Client: This site on thiamine-monophosphate kinase from Aeromonadales mixes arginines and lysines with nonpolar side chains. How does a minibinder cover such a surface when taking charges out of water is costly?

The target sequence: MLGEFALIKEFFSGHDKGRGITLGIGDDCALLAPDRNSELAITTDTLNEGIHFFKGEDPFYLGYKSLLVNISDLASMGARPAFFTLSLTLPDSDELFLREFSRGLFSLADKEKMALIGGNTSKGPLSITISAYGYVAKGCAMRRDLAKPGDIIYVSGNLGMGGLFVKAGYHELNLASDLFSIVHKKAQLIPSRTVFARALRRVCRCALDVSDGTVGDLRHILERSNVGAVLNLDKLPLDEIFDQVNLTALEKVELAAFGGCDYELLFTVNPKKISLLEKIAACHRVKITPIGVITKDKNLNLLFENKPYVKANRPFEHF

The starting binder: QLEMMMEIYREIARELARTVERLENTPPGSAEADRLQAYILELEENLEDMYERMIKEAKERARAQ

Computed backbone of the complex, before any changes:
């Protein structure tokens, strides 16, 4: 059984080197040399067992996902990830959990060249908090408030896998065990979009990540940009695995539209820059899908097969 | 794929060269000089990212042959 010091040394050592780090782990604080020509992008997320992930989740997936959700925030700004801190609360010193958690964490951190520069481990209910930091050139961050009427709304990758996993995990949908394994892995081992997002800055000034659901997250852009949109729900991209799922076409689209935890990029592009956008996406092997248009009229109009998708009044009519 | 990446790389490199020249002809400490310095940093980052993509693609082609 490893003690706390041996645990830190065994599983977390050797990951504290990177650009601008003058003192890593091993003292009371890490030390950084600031980059004068950059802004520091900062985000923090906490994942609590039973709230943000199912009890008994695969520790490798937890390690990966706990960093990925922070990387997604950095990607949406167009930032280059640089370093992070980890606060890990555990009910006991589980060596197998920590081995697999650190393996998942550093499989992503090393690929992103992110340094672990601090944190702690404490006793308590399983909880994972990461603060993540990245650099973006001054004035070059993508922001939620820069959409303009006539911009085309795009999303990267596919949507709905997070919602599908949650629905299956609550037994609201039965999946064969081999299919559930695939859905589980796809919902947890989500590709990082940081490199693609930095290239997006050449054609896009307005982005965010899809965390709470495509429609809800689009509303954040609309509110902050003071615009509206037409969103074509039948155009929302679904993973081909949805062809094996016993849901109606509308139910699948509703998972893409309203389900959470997709962590793809939702962004807007001036039509004149679409040709360059397509080249960038091809170079980075990232699927992109046009799903709607930003409008001057400040309403959000949801369409399905060119007809209004009217959802908001149904619950009110029943009450 | 590699040919398209090389063309994009060259486009960024040309824009970087033009931006450096503009900075050399801009009063030091001005707001415009600050904007140009930030843009240079962005372009250099995109070049580094594209170079890494090109190296990965070249290695994949070598393995396929």
């Amino acid at each position: 059984m490893l003690g706390e010091f041996a645990l830190i040394k065994e599983f977390f050592s050797g990951h504290d080197k990177g650009r601008g780090i003058t003192l890593g782990i091993g003292d009371d604080c890490a030390l950084l040399a600031p980059d004068r020509n950059s802004e520091l992008a900062i985000t923090t997320d906490t994942l609590n067992e039973g709230i943000h992930f199912f009890k008994g989740e695969d520790p490798f997936y937890l390690g990966y996902k706990s960093l990925l959700v922070n990387i997604s925030d950095l990607a949406s700004m167009g930032a280059r990830p640089a370093f992070f801190t980890l606060s890990l609360t555990l009910p006991d010193s589980d060596e197998l959990f920590l081995r697999e958690f650190s393996r998942g964490l550093f499989s992503l951190a090393d690929k992103e060249k992110m340094a672990l520069i601090g944190g702690n481990t404490s006793k308590g209910p399983l909880s994972i908090t990461i603060s993540a930091y990245g650099y973006v050139a001054k004035g070059c961050a993508m922001r939620r408030d820069l959409a303009k009427p006539g911009d085309i709304i795009y999303v990267s990758g596919n949507l709905g896998m997070g919602g599908l996993f949650v629905k299956a995990g609550y037994h609201e949908l039965n999946l064969a065990s081999d299919l559930f394994s695939i859905v589980h892995k796809k919902a947890q081992l989500i590709p990082s979009r940081t490199v693609f997002a930095r290239a997006l800055r050449r054609v896009c000034r307005c982005a965010l990540d899809v965390s709470d659901g495509t429609v809800g997250d689009l509303r954040h852009i609309l509110e902050r940009s003071n615009v509206g949109a037409v969103l074509n729900l039948d155009k929302l991209p679904l993973d081909e695995i949805f062809d094996q799922v016993n849901l109606t076409a509308l139910e699948k689209v509703e998972l893409a539209a309203f389900g959470g935890c997709d962590y793809e990029l939702l962004f807007t592009v001036n039509p004149k820059k679409i040709s360059l956008l397509e080249k960038i996406a091809a170079c980075h092997r990232v699927k992109i899908t046009p799903i709607g248009v930003i409008t001057k009229d400040k309403n959000l109009n949801l369409l399905f097969e060119n007809k209004p998708y009217v959802k908001a009044n149904r619950p009110f009519e029943h009450f | 794929q590699l040919e398209m990446m090389m063309e994009i790389y060259r486009e960024i490199a040309r824009e970087l060269a033009r931006t450096v020249e503009r900075l050399e002809n801009t009063p030091p400490g001005s707001a415009e000089a600050d904007r140009l310095q930030a843009y240079i940093l962005e372009l250099e980052e995109n070049l580094e990212d594209m170079y890494e993509r090109m190296i990965k693609e070249a290695k994949e082609r070598a393995r396929a042959q």

Consultant: We can compare variants. Each effect I describe rests on a computed assessment of a predicted interface, so neither structures nor outcomes are measured.

Client: What does isoleucine in place of Met4 do, in the binder's first helix?

Consultant: The starting design has no reliable placement on the target, so Met4 has no assignable contacts. Predicted affinity is essentially unchanged. Placement stays uncertain, and the start remains the current lead.

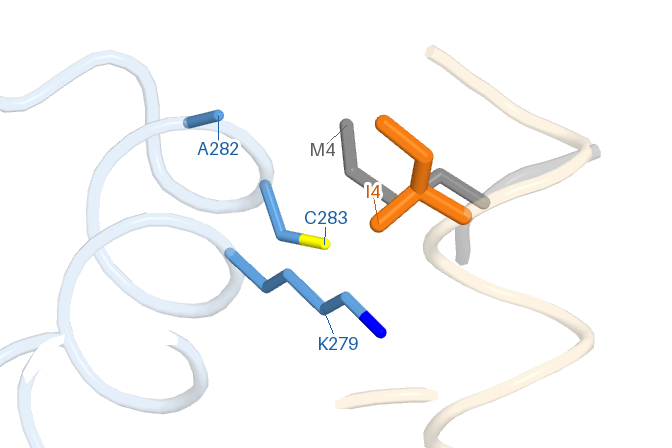
Isoleucine (orange) in place of Met4 (gray), with target Lys279, Ala282 and Cys283 (blue). Dashes in these pictures mark polar contacts in a single prediction; the description keeps to bonds found in a majority of the models.

Client: And serine in place of Leu41 with threonine in place of Asn46, in the second helix?

Consultant: Their original contacts are likewise unknown. The pair is computed to be unfavorable and is dropped. With neither design reliably placed, contacts cannot explain why.

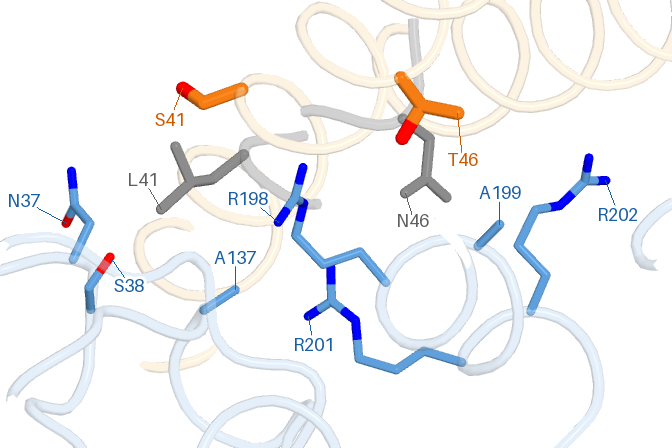
Serine in place of Leu41 and threonine in place of Asn46, with target Asn37, Ala137 and Arg198.

Client: What about leucine in place of Ile8?

Consultant: Ile8, in the first helix, has no known partners either. Predicted affinity increases, making this the current lead. The binder now has a defined position, with Leu8 against target Ile280 and Cys283. Leucine branches farther from the backbone, which may suit both the helix and this nonpolar patch.

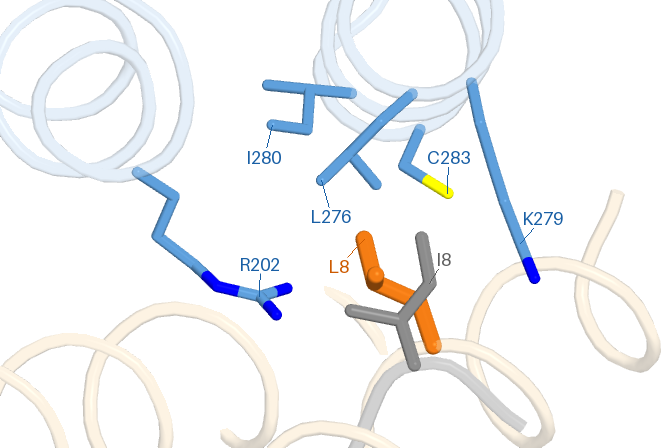
Leucine in place of Ile8, with target Leu276, Ile280 and Cys283.

Client: Glutamine in place of Glu11, together with leucine in place of Glu57?

Consultant: These glutamates, one on each helix, form salt bridges with target Lys279 and Arg285 respectively. Computed binding goes down sharply, and the placement becomes unreliable. Losing both charge pairs is a plausible cause, though their shares cannot be separated.

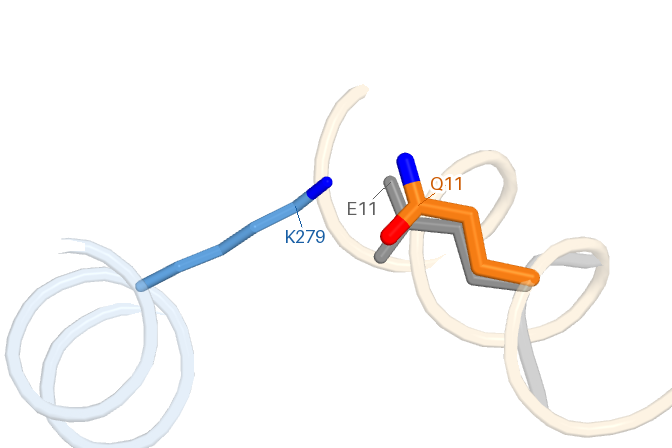
Glutamine in place of Glu11, overlaid on the earlier pose, with target Lys279.

Client: How does glutamine in place of Ile12 fare?

Consultant: Ile12, in the first helix, rests against target Arg202. The mutation is computed to be strongly unfavorable, leaving no trustworthy pose. An amide probably covers the arginine's hydrocarbon stem less well.

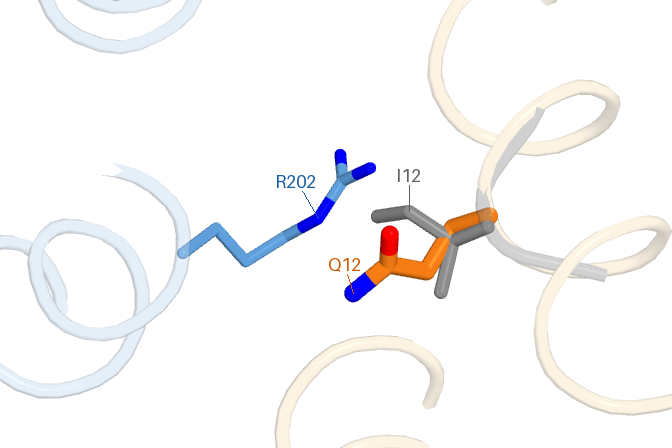
Glutamine in place of Ile12, overlaid on the earlier pose, with target Arg202.

Client: And methionine in place of Gln1?

Consultant: Gln1, in the loop at the binder's tip, only grazes target Arg285. Computed binding goes up, and Met1 is carried forward. It lies against target Ala282 and Arg285, where a flexible nonpolar chain likely buries more surface.

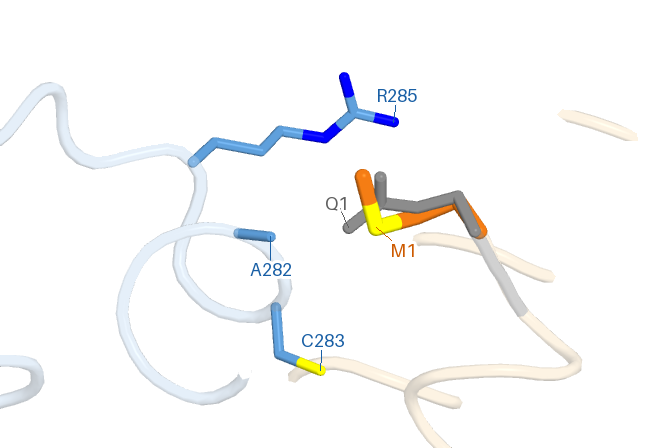
Methionine in place of Gln1, with target Ala282, Cys283 and Arg285.

Client: What happens with arginine in place of Glu42?

Consultant: Glu42, in the second helix, leans on target Arg201. Predicted affinity decreases greatly, and no dependable placement remains. Repulsion from the target's arginines is a likely reason.

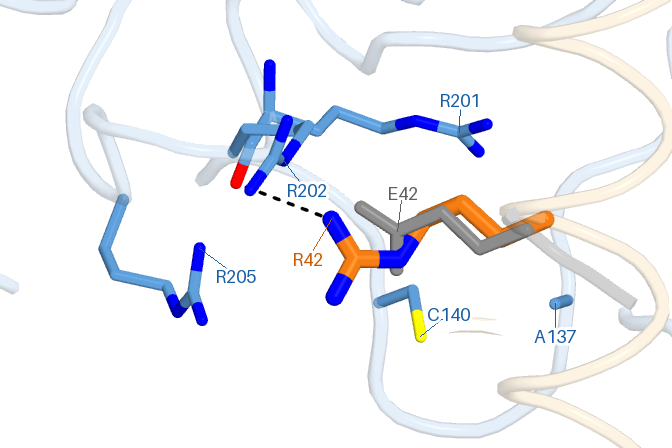
Arginine in place of Glu42, with target Arg201, Arg202 and Arg205.

Client: What happens with methionine in place of Glu42?

Consultant: Against that same glutamate touching target Arg201, predicted affinity increases greatly, and this becomes the current lead. Met42 contacts target Cys140, Arg201 and Arg202, suggesting that a long uncharged chain fits between the cysteine and the arginine stems. Binder Glu11 and Glu15 gain salt bridges to target Arg202, while binder Met4, Leu8 and Glu11 let go of target Lys279.

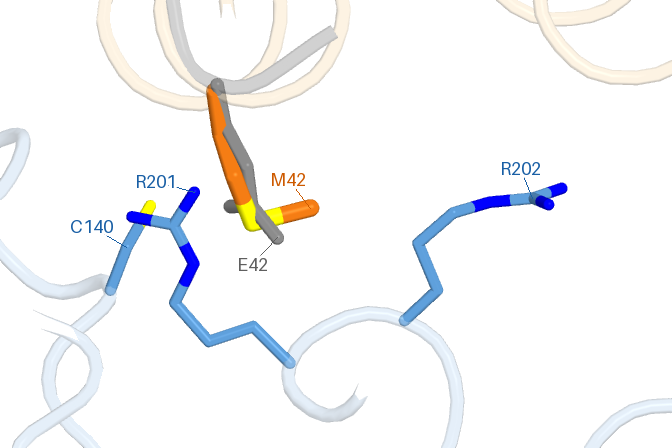
Methionine in place of Glu42, with target Cys140, Arg201 and Arg202.

Client: Suppose we take tyrosine in place of Leu8 and arginine in place of Met42?

Consultant: Leu8 touches target Ile280 and Cys283, and Met42 has the contacts just described. This variant is computed to be highly unfavorable, with no reliable pose. Arginine at position 42 is already damaging alone, so the tyrosine's own effect is unknown.

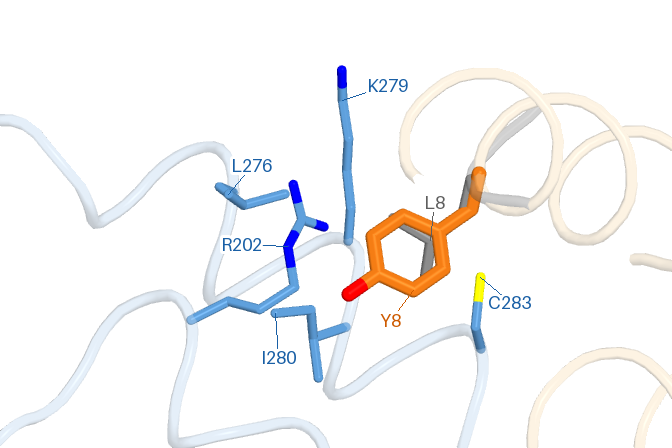
Tyrosine in place of Leu8, overlaid on the earlier pose, with target Ile280 and Cys283.

Client: What about glutamine in place of Met5?

Consultant: Met5, in the first helix, sits against target Cys283. Computed binding stays about level, so the current lead stands. Gln5 keeps that contact and adds a hydrogen bond to the cysteine's backbone. Contacts elsewhere come and go, perhaps canceling out.

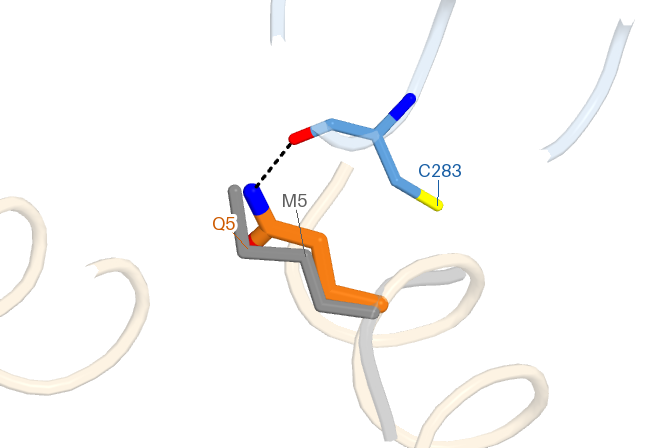
Glutamine in place of Met5, with target Cys283.

Client: And glutamine in place of Met5 combined with isoleucine in place of Arg53?

Consultant: Met5 touches target Cys283 as before. Arg53, in the second helix, hydrogen-bonds to that cysteine's backbone, contacts target His284 and lies near target Arg285. The pair is computed to be favorable, and both mutations join the current lead. Ile53 keeps the histidine contact, while Gln5 supplies a backbone hydrogen bond. Since Gln5 alone changes little, the gain plausibly comes from relieving repulsion between the arginines, possibly with the glutamine's help.

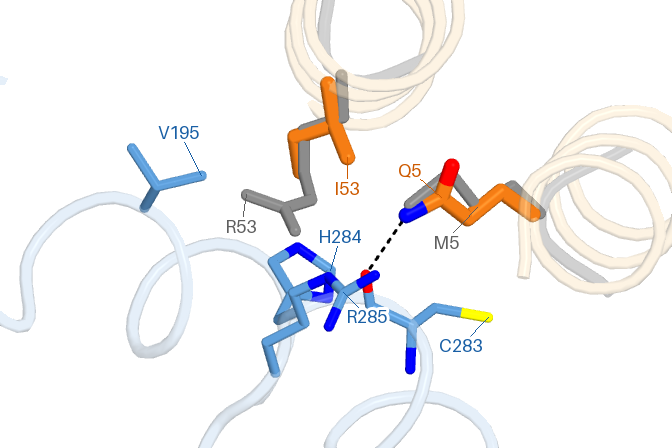
Isoleucine in place of Arg53 and glutamine in place of Met5, with target Cys283, His284 and Arg285.

Client: How about arginine in place of Glu45?

Consultant: From the second helix, Glu45 forms salt bridges with target Arg80, Arg198 and Arg201. Computed binding goes down steeply. Arg45 sits near target Arg19 and Arg80, apparently turning attraction into repulsion.

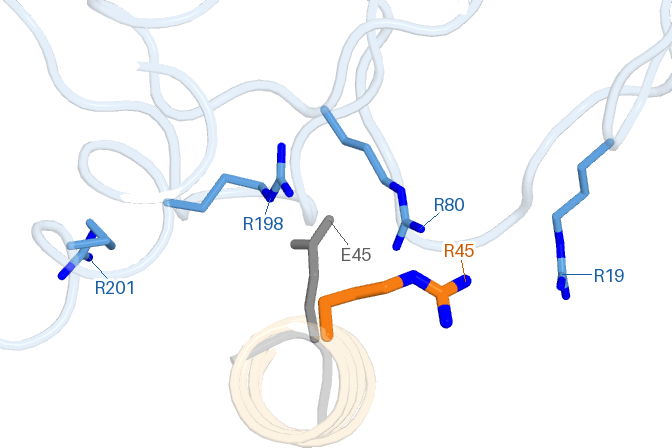
Arginine in place of Glu45, with target Arg19, Arg80, Arg198 and Arg201.

Client: Aspartate in place of Met42, plus tyrosine in place of Asp49?

Consultant: Met42 now touches target Cys140 and Arg201. Asp49, two turns along, touches target Val195 and pairs with target Arg198. Predicted affinity decreases by a wide margin. Asp42 forms a salt bridge with target Arg201, and Tyr49 keeps both neighbors, trading its salt bridge for a hydrogen bond. Meanwhile, binder Glu11 and Glu15 lose their bridges to target Arg202, and binder Asn46 loses its hydrogen bond to the backbone of target Arg198. The losses seem to outweigh the new contacts, but neither mutation can be blamed alone.

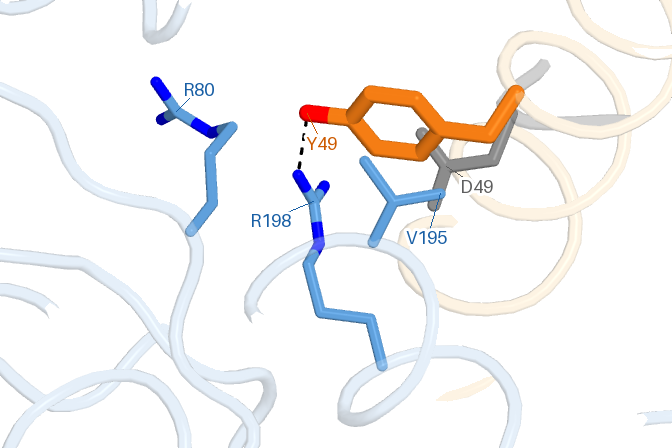
Tyrosine in place of Asp49, with target Arg80, Val195 and Arg198.

Client: And histidine in place of Glu48?

Consultant: Glu48, in the second helix, just brushes target Arg19. Predicted affinity hardly moves, and the mutation is not kept. His48 makes no lasting target contact, suggesting a peripheral position.

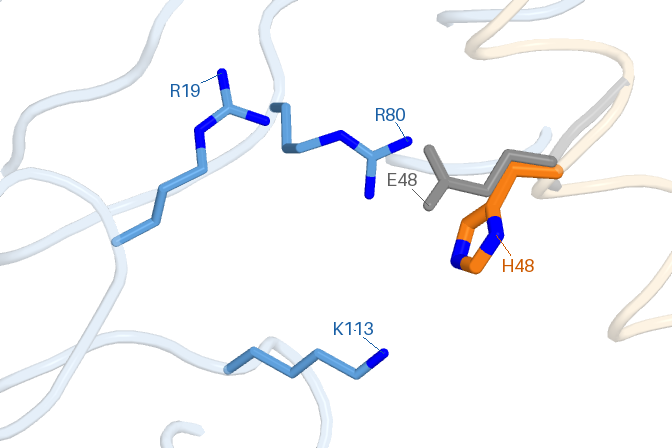
Histidine in place of Glu48, with target Arg19, Arg80 and Lys113.

Client: Which design ranks highest overall?

Consultant: The one carrying Met1, Gln5, Leu8, Met42 and Ile53. Its computed binding is far above the start's, and its interface is predicted with confidence.

Its sequence: MLEMQMELYREIARELARTVERLENTPPGSAEADRLQAYILMLEENLEDMYEIMIKEAKERARAQ

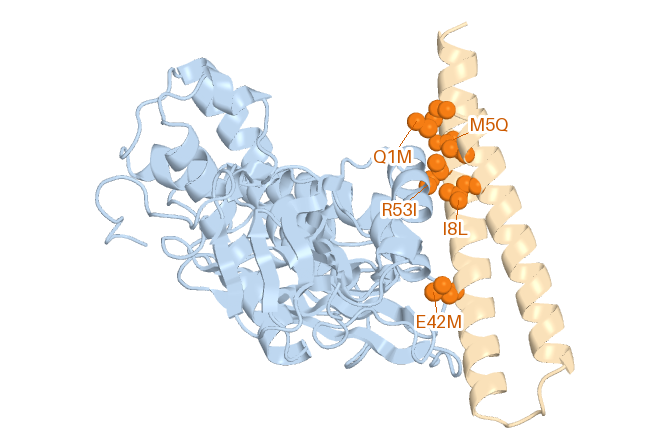
The final complex, with the target pale blue, the binder pale orange and side chains that differ from the start as orange spheres.

Client: So what does this target want from a binder?

Consultant: The predictions favor acidic side chains facing its positive charges, notably binder Glu45 amid target Arg80, Arg198 and Arg201. Binder Glu11 and Glu15 pair with target Arg202, Asp49 with target Arg198, Glu52 with target Lys113, and Glu57 with target Arg285, though no variant isolates these pairs.

They also favor nonpolar side chains on the binder: leucine at 8 against target Ile280 and Cys283, methionine at 42 against target Cys140 and Arg201, methionine at 1, isoleucine at 12, and isoleucine at 53 alongside a hydrogen-bonding glutamine at 5. They argue against arginine at 42 or 45, glutamine at 12, and removing the acids at 11 and 57 together. Even beside a target arginine, a nonpolar chain can be predicted to serve better than an acid, as position 42 shows.